Nanobody variants against plasmid replication protein RepB

The target was plasmid replication protein RepB from Gammaproteobacteria.

Target sequence: MSGVVFHQVKEGEFRRLAETRTMTKLIAQESKLHPNKFHLVGIDSGKGIAYAIRHGRTSDLRVWRLDILVNQVRDMGFENIEVQLINKTHA

Starting nanobody, numbered sequentially along the chain: QLQLVESGGGLVQAGGSMRLSCAASRNIEYYLVGWHRQAPGKQRELVAKIFVQGTDYADSVKGRFTISRDNTKNTVYLQMNSLKVEDTAVYYCAATNFITKESYWGQGTQVTVSS

Backbone model:
């Protein structure tokens, strides 16, 4: 898939990319598998790259409760984050 | 639910141009978005795809079709130039969320190219 890139990176690498403003937008995507928890997605619009944070050495994407995630985003120097919710069929 | 609505199809003469739109009900910036088409009696085929700003095309449409996006409108476009009768098909917009693995499809828009 040339020119279309999605990277699963360790938290430290994600944080460095966010802090250097290589990423210009952050998104909290609600998890389907972990109730009330969210994945963090970062966008580099200039290079057409999206990043998500993997869990250690696995391919599983890391999740946080939203209140904890917001603190991480603030620590990276961002003033806002877009939240995307899943559709709950029985909530 | 994410909803996708295609528009812009219709009848056009060979050699002409047409622009399809796929309007999403929410932000799809990090979704993989593709235009697919299905001609009568044929299987559905991927025509063009876009992820963030990266694009790719089927060989049969390279140089003639251009996929693009306007994130302020949550809309993905397919500009079709130098249309041929063999481009006649129902065109579908599809979006896949790489995080949740969910896929969403529009209902399709008919494109008819007359000679």
């Amino acid at each position: 898939m040339s020119g279309v890139v999605f990277h699963q990176v360790k938290e430290g690498e994600f944080r460095r990319l966010a802090e250097t403003r290589t990423m210009t937008k952050l998104i909290a995507q609600e998890s389907k598998l972990h109730p009330n928890k969210f994945h963090l997605v970062g966008i580099d619009s200039g290079k057409g790259i999206a990043y998500a944070i993997r869990h250690g050495r696995t391919s599983d994407l890391r999740v946080w409760r939203l209140d904890i995630l917001v603190n991480q985003v603030r620590d990276m120097g961002f003033e806002n984050i877009e939240v995307q919710l899943i559709n709950k069929t029985h909530a | 639910q994410l909803q996708l609505v295609e528009s812009g199809g219709g009848l056009v003469q060979a050699g002409g141009s047409m622009r399809l739109s796929c309007a999403a009900s929410r932000n799809i910036e990090y979704y993989l978005v593709g235009w697919h088409r299905q001609a009568p009696g044929k299987q559905r085929e991927l025509v063009a795809k876009i992820f963030v700003q990266g694009t790719d095309y089927a060989d049969s449409v390279k140089g003639r079709f251009t996929i693009s996006r306007d994130n302020t409108k949550n809309t993905v476009y397919l500009q079709m130039n130098s249309l041929k009768v063999e481009d006649t098909a129902v065109y579908y917009c599809a979006a896949t969320n790489f995080i949740t693995k969910e896929s969403y499809w529009g209902q399709g828009t008919q494109v008819t190219v007359s000679s």

Nothing was measured here: all structures and effects on binding came from a structure prediction model.

Trial 1. V52A/T55P/N97D/I99L was predicted to bind far worse than the starting nanobody, which remained the parent sequence. In the parent's CDR3, I99 had rested against target F6, Q29, H39, V41 and L61, and N97 had hydrogen-bonded to target Q29. In CDR2, V52 had touched target G48, while T55 had no consistent partner. The variant could not be placed reliably on the target, so its contacts were unknown. A proline can distort a strand and an aspartate is costly to bury, but no single edit could be blamed.

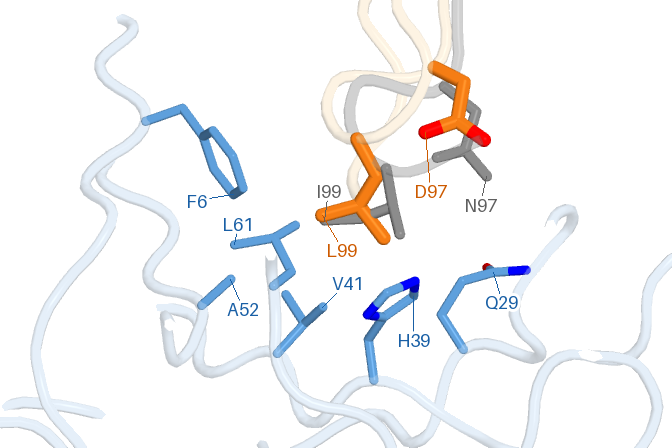
Binder edits I99L/N97D near target F6, Q29, H39, V41 and L61, with old side chains in gray, new ones in orange and target residues in blue. In every panel, a dashed line is a polar contact in that particular model; the text goes by what most predictions agree on, which may be fewer bonds.

Trial 2. Y30W left predicted binding about the same and was not kept. This CDR1 tyrosine had lain against target I27 and V41 and hydrogen-bonded to target Q29 and Q84. Tryptophan kept the I27 contact and the Q84 bond, but lay toward target E82 instead of V41 and Q29. Elsewhere, contacts with the target's N-terminal segment shifted. The site appeared to accept a larger ring without gaining from it.

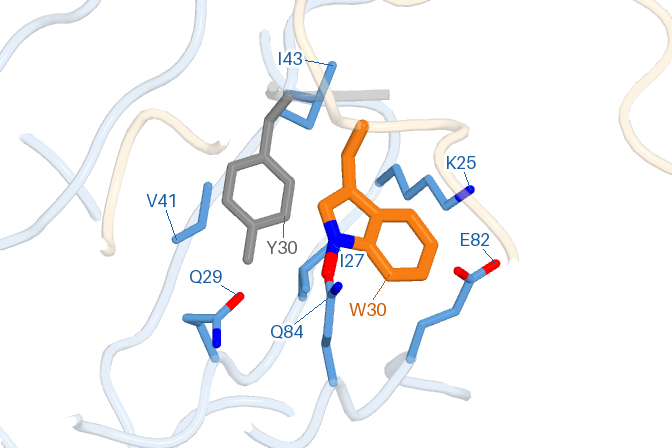
Binder edit Y30W beside target I27, Q29, V41, E82 and Q84.

Trial 3. F51W was computed to be unfavorable. The CDR2 phenylalanine had occupied a hydrophobic patch formed by target V4, V5, F6 and A50, and with tryptophan the model found no dependable binding arrangement. Since both residues are aromatic and nothing else changed, the size or shape of the indole was the likely problem.

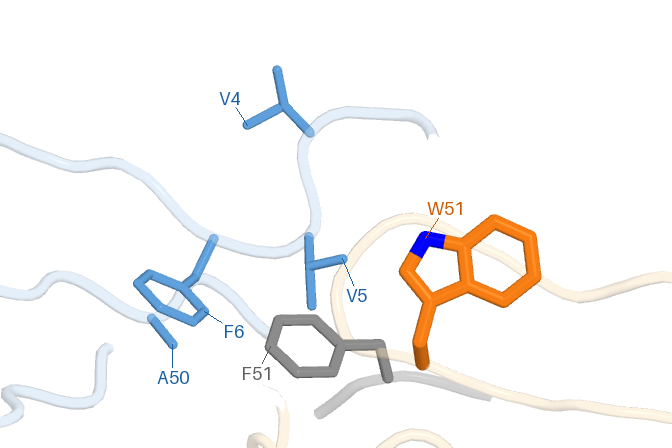
Binder edit F51W with target V4, V5, F6 and A50.

Trial 4. The calculation disfavored R26V/K49I. Binder R26, in CDR1, had only grazed target L85, while K49, in CDR2, had lain against target M1. Both edits exchanged a long, flexible, positive side chain for a shorter, branched, nonpolar one. The modelled complex was too uncertain to show which exchange mattered.

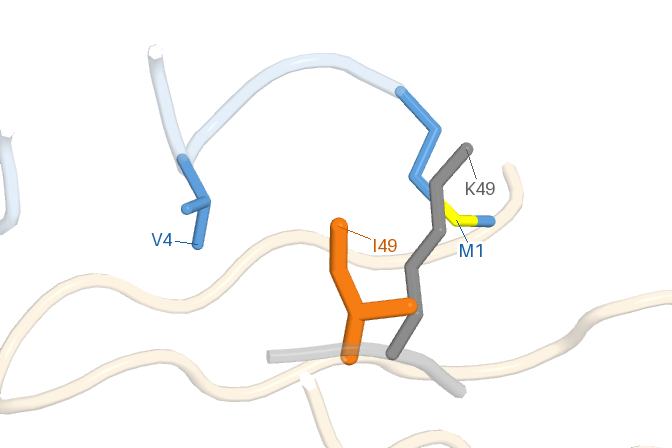
Binder edit K49I next to target M1 and V4.

Trial 5. N27H/E29R/Y30R/V52Q was predicted to impair binding severely. In the parent sequence, N27 had made a backbone hydrogen bond with target Q84, E29 had brushed target K25, I43 and S45, Y30 had covered target I27 and V41, and V52 had met target G48. No trustworthy pose emerged for the variant. Reversing a charge near target K25 and putting arginine on a nonpolar strand surface were both plausible costs, though neither was tested alone.

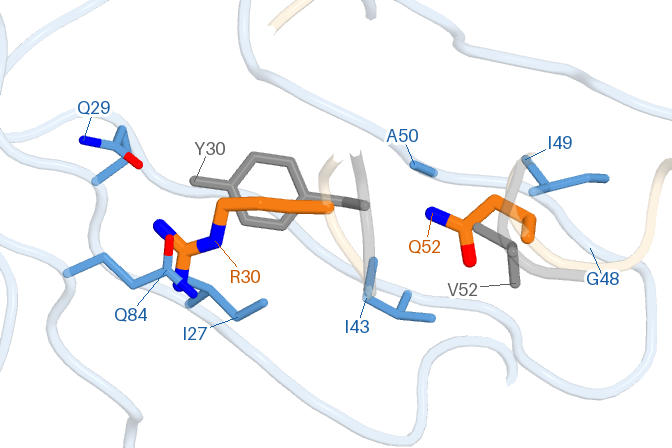
Binder edits Y30R/V52Q, overlaid on the parent's pose, with target I27, Q29, I43, G48 and Q84.

Trial 6. N27E/Q53N/T55F/I99T was computed to be strongly unfavorable. Binder Q53 had been at the fringe of the target loop around S45 and G46, and T55 had made no lasting contact. N27 had bonded to target Q84, and I99 had filled the patch around target F6, V41 and L61. Threonine is smaller and more polar than isoleucine and may have suited that patch poorly, but the variant's placement was too doubtful to confirm this.

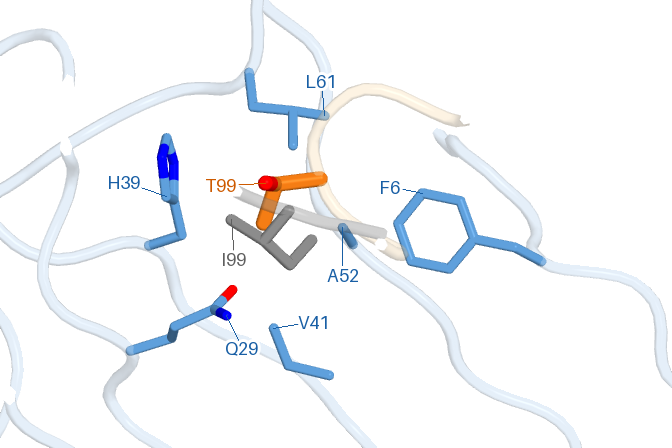
Binder edit I99T among target F6, Q29, H39, V41 and L61.

Trial 7. G54A was essentially neutral in the calculation, so the parent sequence stayed as it was. The CDR2 glycine had skimmed target V4, and alanine likewise only skimmed target G3. Binder L32 gained contact with target V4 and binder Y104 bonded to target N87, while binder T100 left target K32. The added methyl group seemed to find little to bury itself against.

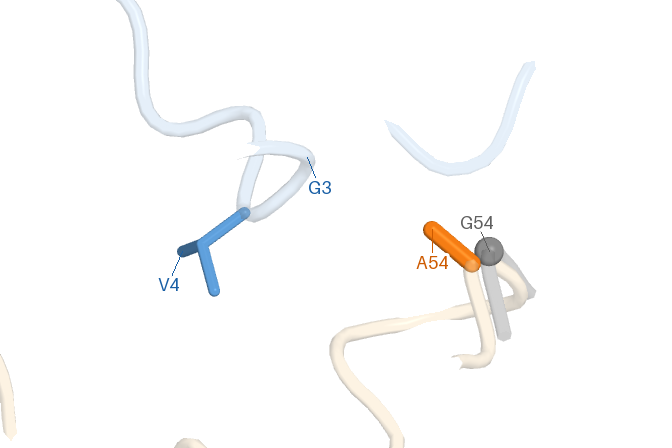
Binder edit G54A near target G3 and V4.

Trial 8. Y30L/F98I was predicted to bind better and became the parent sequence. Binder L30 gave up the tyrosine's hydrogen bonds to target Q29 and Q84 and settled against target I27, Q29 and V41. In CDR3, I98 touched target F6 as the phenylalanine had. Nearby, binder N27 gained a hydrogen bond to target Q84, and binder E29 came against target K25, though also near the like charge of target E82. Compact aliphatic side chains may have fitted these strands more easily than rings, but the credit belonged to the pair.

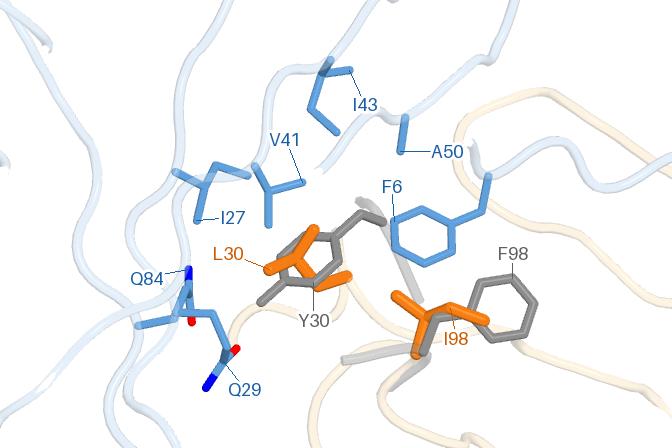
Binder edits Y30L/F98I with target F6, I27, Q29, V41 and Q84.

Trial 9. T55N/D56Q/T100S/Y104F was disfavored by the calculation relative to the new parent sequence. In CDR2, N55 came just within reach of target G3, and Q56 made firmer contact than the aspartate had, against target M1 and G3. In CDR3, S100 lost the threonine's contact with target Q29, and F104 stayed beside target N87 but lacked the hydroxyl to bond with it. The CDR3 losses may have outweighed anything gained at the target's N-terminus.

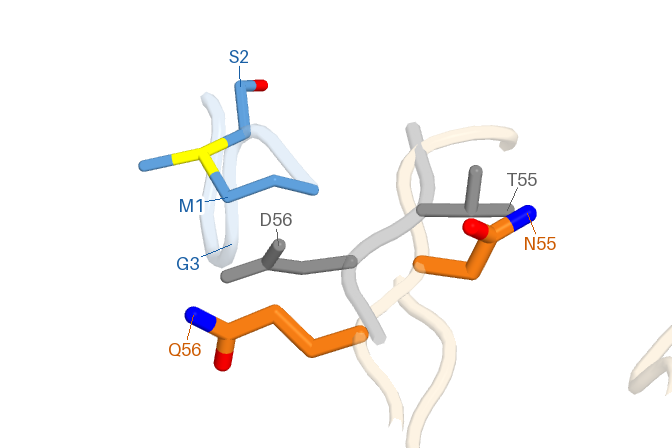
Binder edits D56Q/T55N beside target M1, S2 and G3.

Trial 10. R26Y/Q53E/N97H/I99L was computed to be favorable, and all four edits were carried forward. Where binder R26 had hydrogen-bonded to target N87, Y26 lay against it and bonded to the backbone of target L85. Binder H97 traded a hydrogen bond to target Q29 for packing, L99 held the patch at target F6, Q29, H39 and V41, and E53 remained marginal near target S45. Binder E29 also gained a bond to target Q84, and binder F51 reached target G48 and I49. The gain could not be assigned to one edit, but leucine at 99, also present in trial 1, was evidently acceptable in this setting.

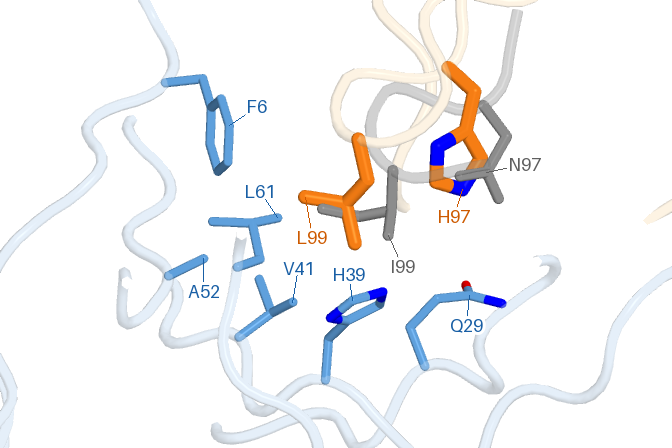
Binder edits I99L/N97H with target F6, Q29, H39, V41 and L61.

Trial 11. V52F was predicted to improve binding and joined the parent sequence. By this stage the valine sat against target I43 and S45, and phenylalanine kept the same partners. Its neighbors shifted: binder F51 moved onto target I43 and off target V5 and I49, while binder E53 touched target G46 and formed a backbone-to-backbone hydrogen bond with target S45. The larger ring probably covered the nonpolar surface of I43 more fully and helped seat CDR2 along the adjoining loop.

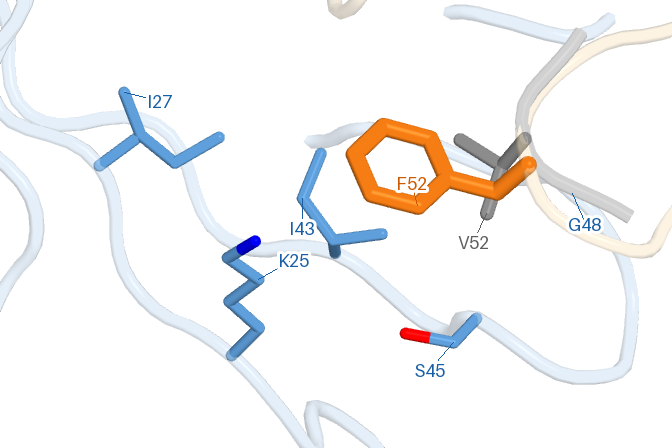
Binder edit V52F near target K25, I27, I43, S45 and G48.

Trial 12. With E29F/F52D/A58Y/L99N, the nanobody was predicted to bind much worse. Binder F29 lay on target E82 and V83, forfeiting the glutamate's salt bridge to target K25 and its bond to target Q84. Binder D52 formed its own salt bridge with K25 and bonded to target S45, but binder E53 lost its backbone bond there. Binder N99 retained only target F6 from the leucine's broad patch, and Y58 found no regular partner. The new polar contacts apparently could not make up for the loss of hydrophobic side chains and of the CDR1 bonds.

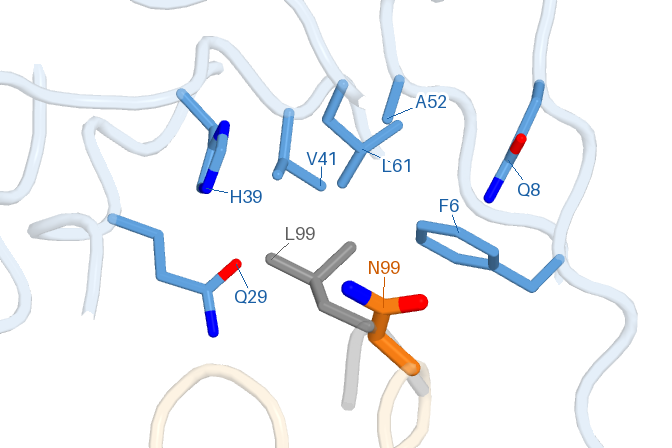
Binder edit L99N with target F6, Q29, H39, V41 and L61.

Trial 13. F51Q/F52Q was heavily disfavored by the calculation. Binder F51 had covered target I43, G48 and A50, whereas Q51 lay against target V5 and hydrogen-bonded to the backbone of V5 and G48. Binder Q52 stayed on target I43 and S45. Both glutamines therefore reached the target, which suggested that the value of the phenylalanine pair lay in broad nonpolar faces that amides could not supply.

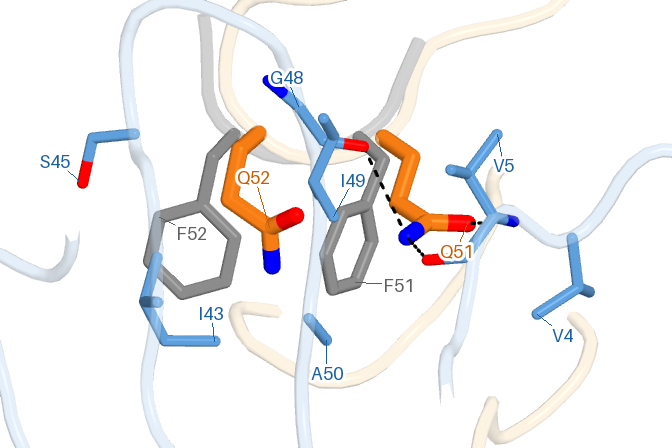
Binder edits F51Q/F52Q beside target V5, I43, S45, G48 and A50.

Trial 14. E29N/F51K/G54Y/I98R was computed to be highly unfavorable. The edits removed the charge that had paired binder E29 with target K25, and put positive side chains where binder F51 had met target I43 and A50 and binder I98 had met target F6. They also added bulk at binder G54, which had skirted target S45 through G48. Any of these could have hurt, and the model gave no reliable complex from which to choose among them.

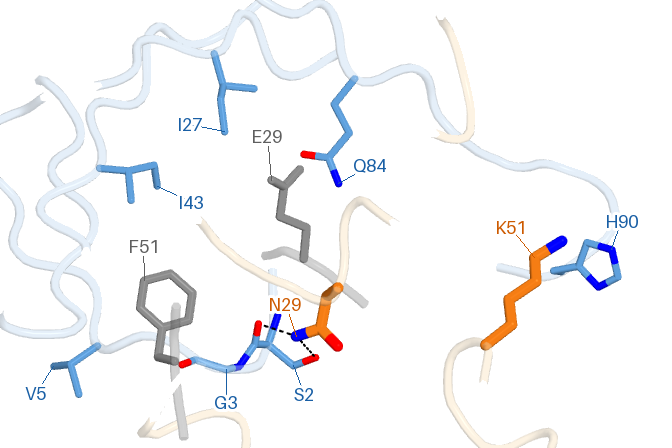
Binder edits E29N/F51K with target V5, I27, I43, Q84 and H90.

Trial 15. Y26R/L30Y/Y31L/H97N, which restored three starting residues, was predicted to impair binding. Binder Y26 had by now rested on target H90, and arginine found no stable contact. Binder Y30 spread across target K25, I27, E82 and Q84, while neighboring E29 lost its salt bridge to K25 and its bond to Q84. Binder N97 regained its hydrogen bond to target Q29, and position 31 had no consistent partner with either residue. The tyrosine at 30 may have displaced E29, a reading consistent with trial 8 but not isolated in either trial.

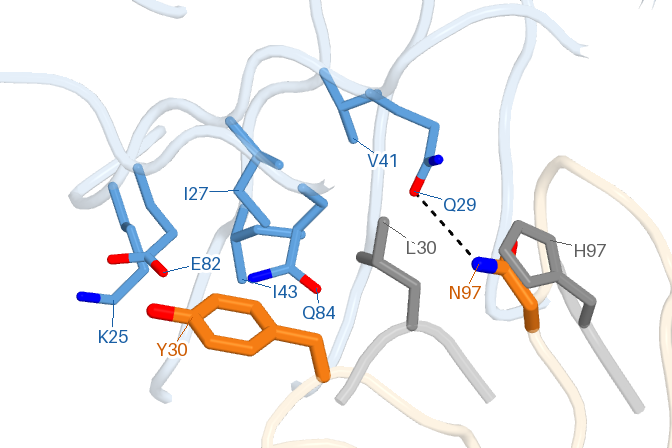
Binder edits L30Y/H97N near target K25, I27, Q29, E82 and Q84.

Trial 16. F51M was predicted to bind far worse. Methionine left the ring's site on target I43, G48 and A50 and turned to target V4 and V5. Binder F52 picked up G48 and A50, and binder E53 lost contact with target G46. Hydrophobicity alone seemed insufficient here: given the result for tryptophan in trial 3, the position appeared to need the particular size and rigidity of a phenyl ring.

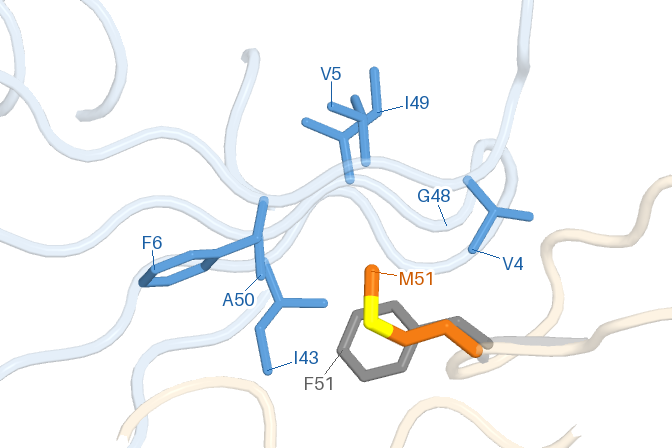
Binder edit F51M among target V4, V5, I43, G48 and A50.

The best design was the parent sequence established in trial 11. It carried R26Y/Y30L/V52F/Q53E/N97H/F98I/I99L, had a confidently modelled interface, and was predicted to bind far better than the starting nanobody.

Final sequence: QLQLVESGGGLVQAGGSMRLSCAASYNIELYLVGWHRQAPGKQRELVAKIFFEGTDYADSVKGRFTISRDNTKNTVYLQMNSLKVEDTAVYYCAATHILTKESYWGQGTQVTVSS

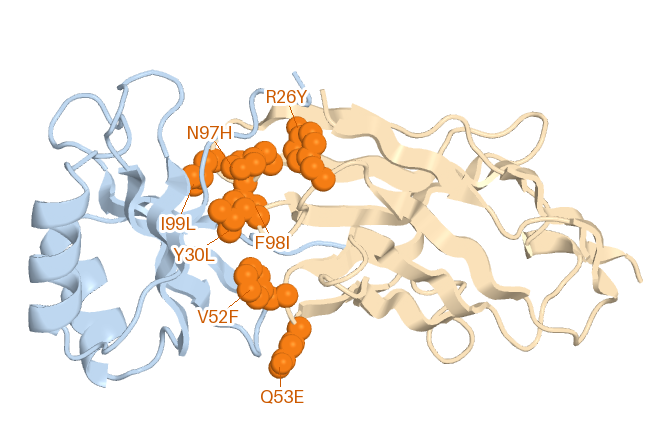
The whole final complex, with the target in pale blue, the binder in pale orange and side chains that differ from the start as orange spheres.

The predictions most clearly favored phenylalanines at binder positions 51 and 52, covering target I43, S45, G48 and A50, with the backbone of binder E53 bonded to target S45. Single edits supported both rings. Evidence elsewhere came mainly from grouped edits and favored aliphatic side chains: binder L30 on target I27, Q29 and Q84, I98 on target F6, and L99 in the patch of target F6, Q29, H39, V41 and L61. Around these nonpolar contacts, the favored design paired binder E29 with target K25 and binder E102, which was never varied, with target K32. Binder Y26 and K49 lay against target H90 and M1, respectively.

The calculations argued against replacing binder F51, even with tryptophan or methionine. They also disfavored every combination that put a strongly polar or charged side chain at binder position 30, 51, 52, 98 or 99, or removed the glutamate at 29. A larger ring at 30 or a methyl group at 54 brought no predicted benefit, and new hydrogen bonds or salt bridges did not rescue variants that gave up the hydrophobic cover on the target's strands.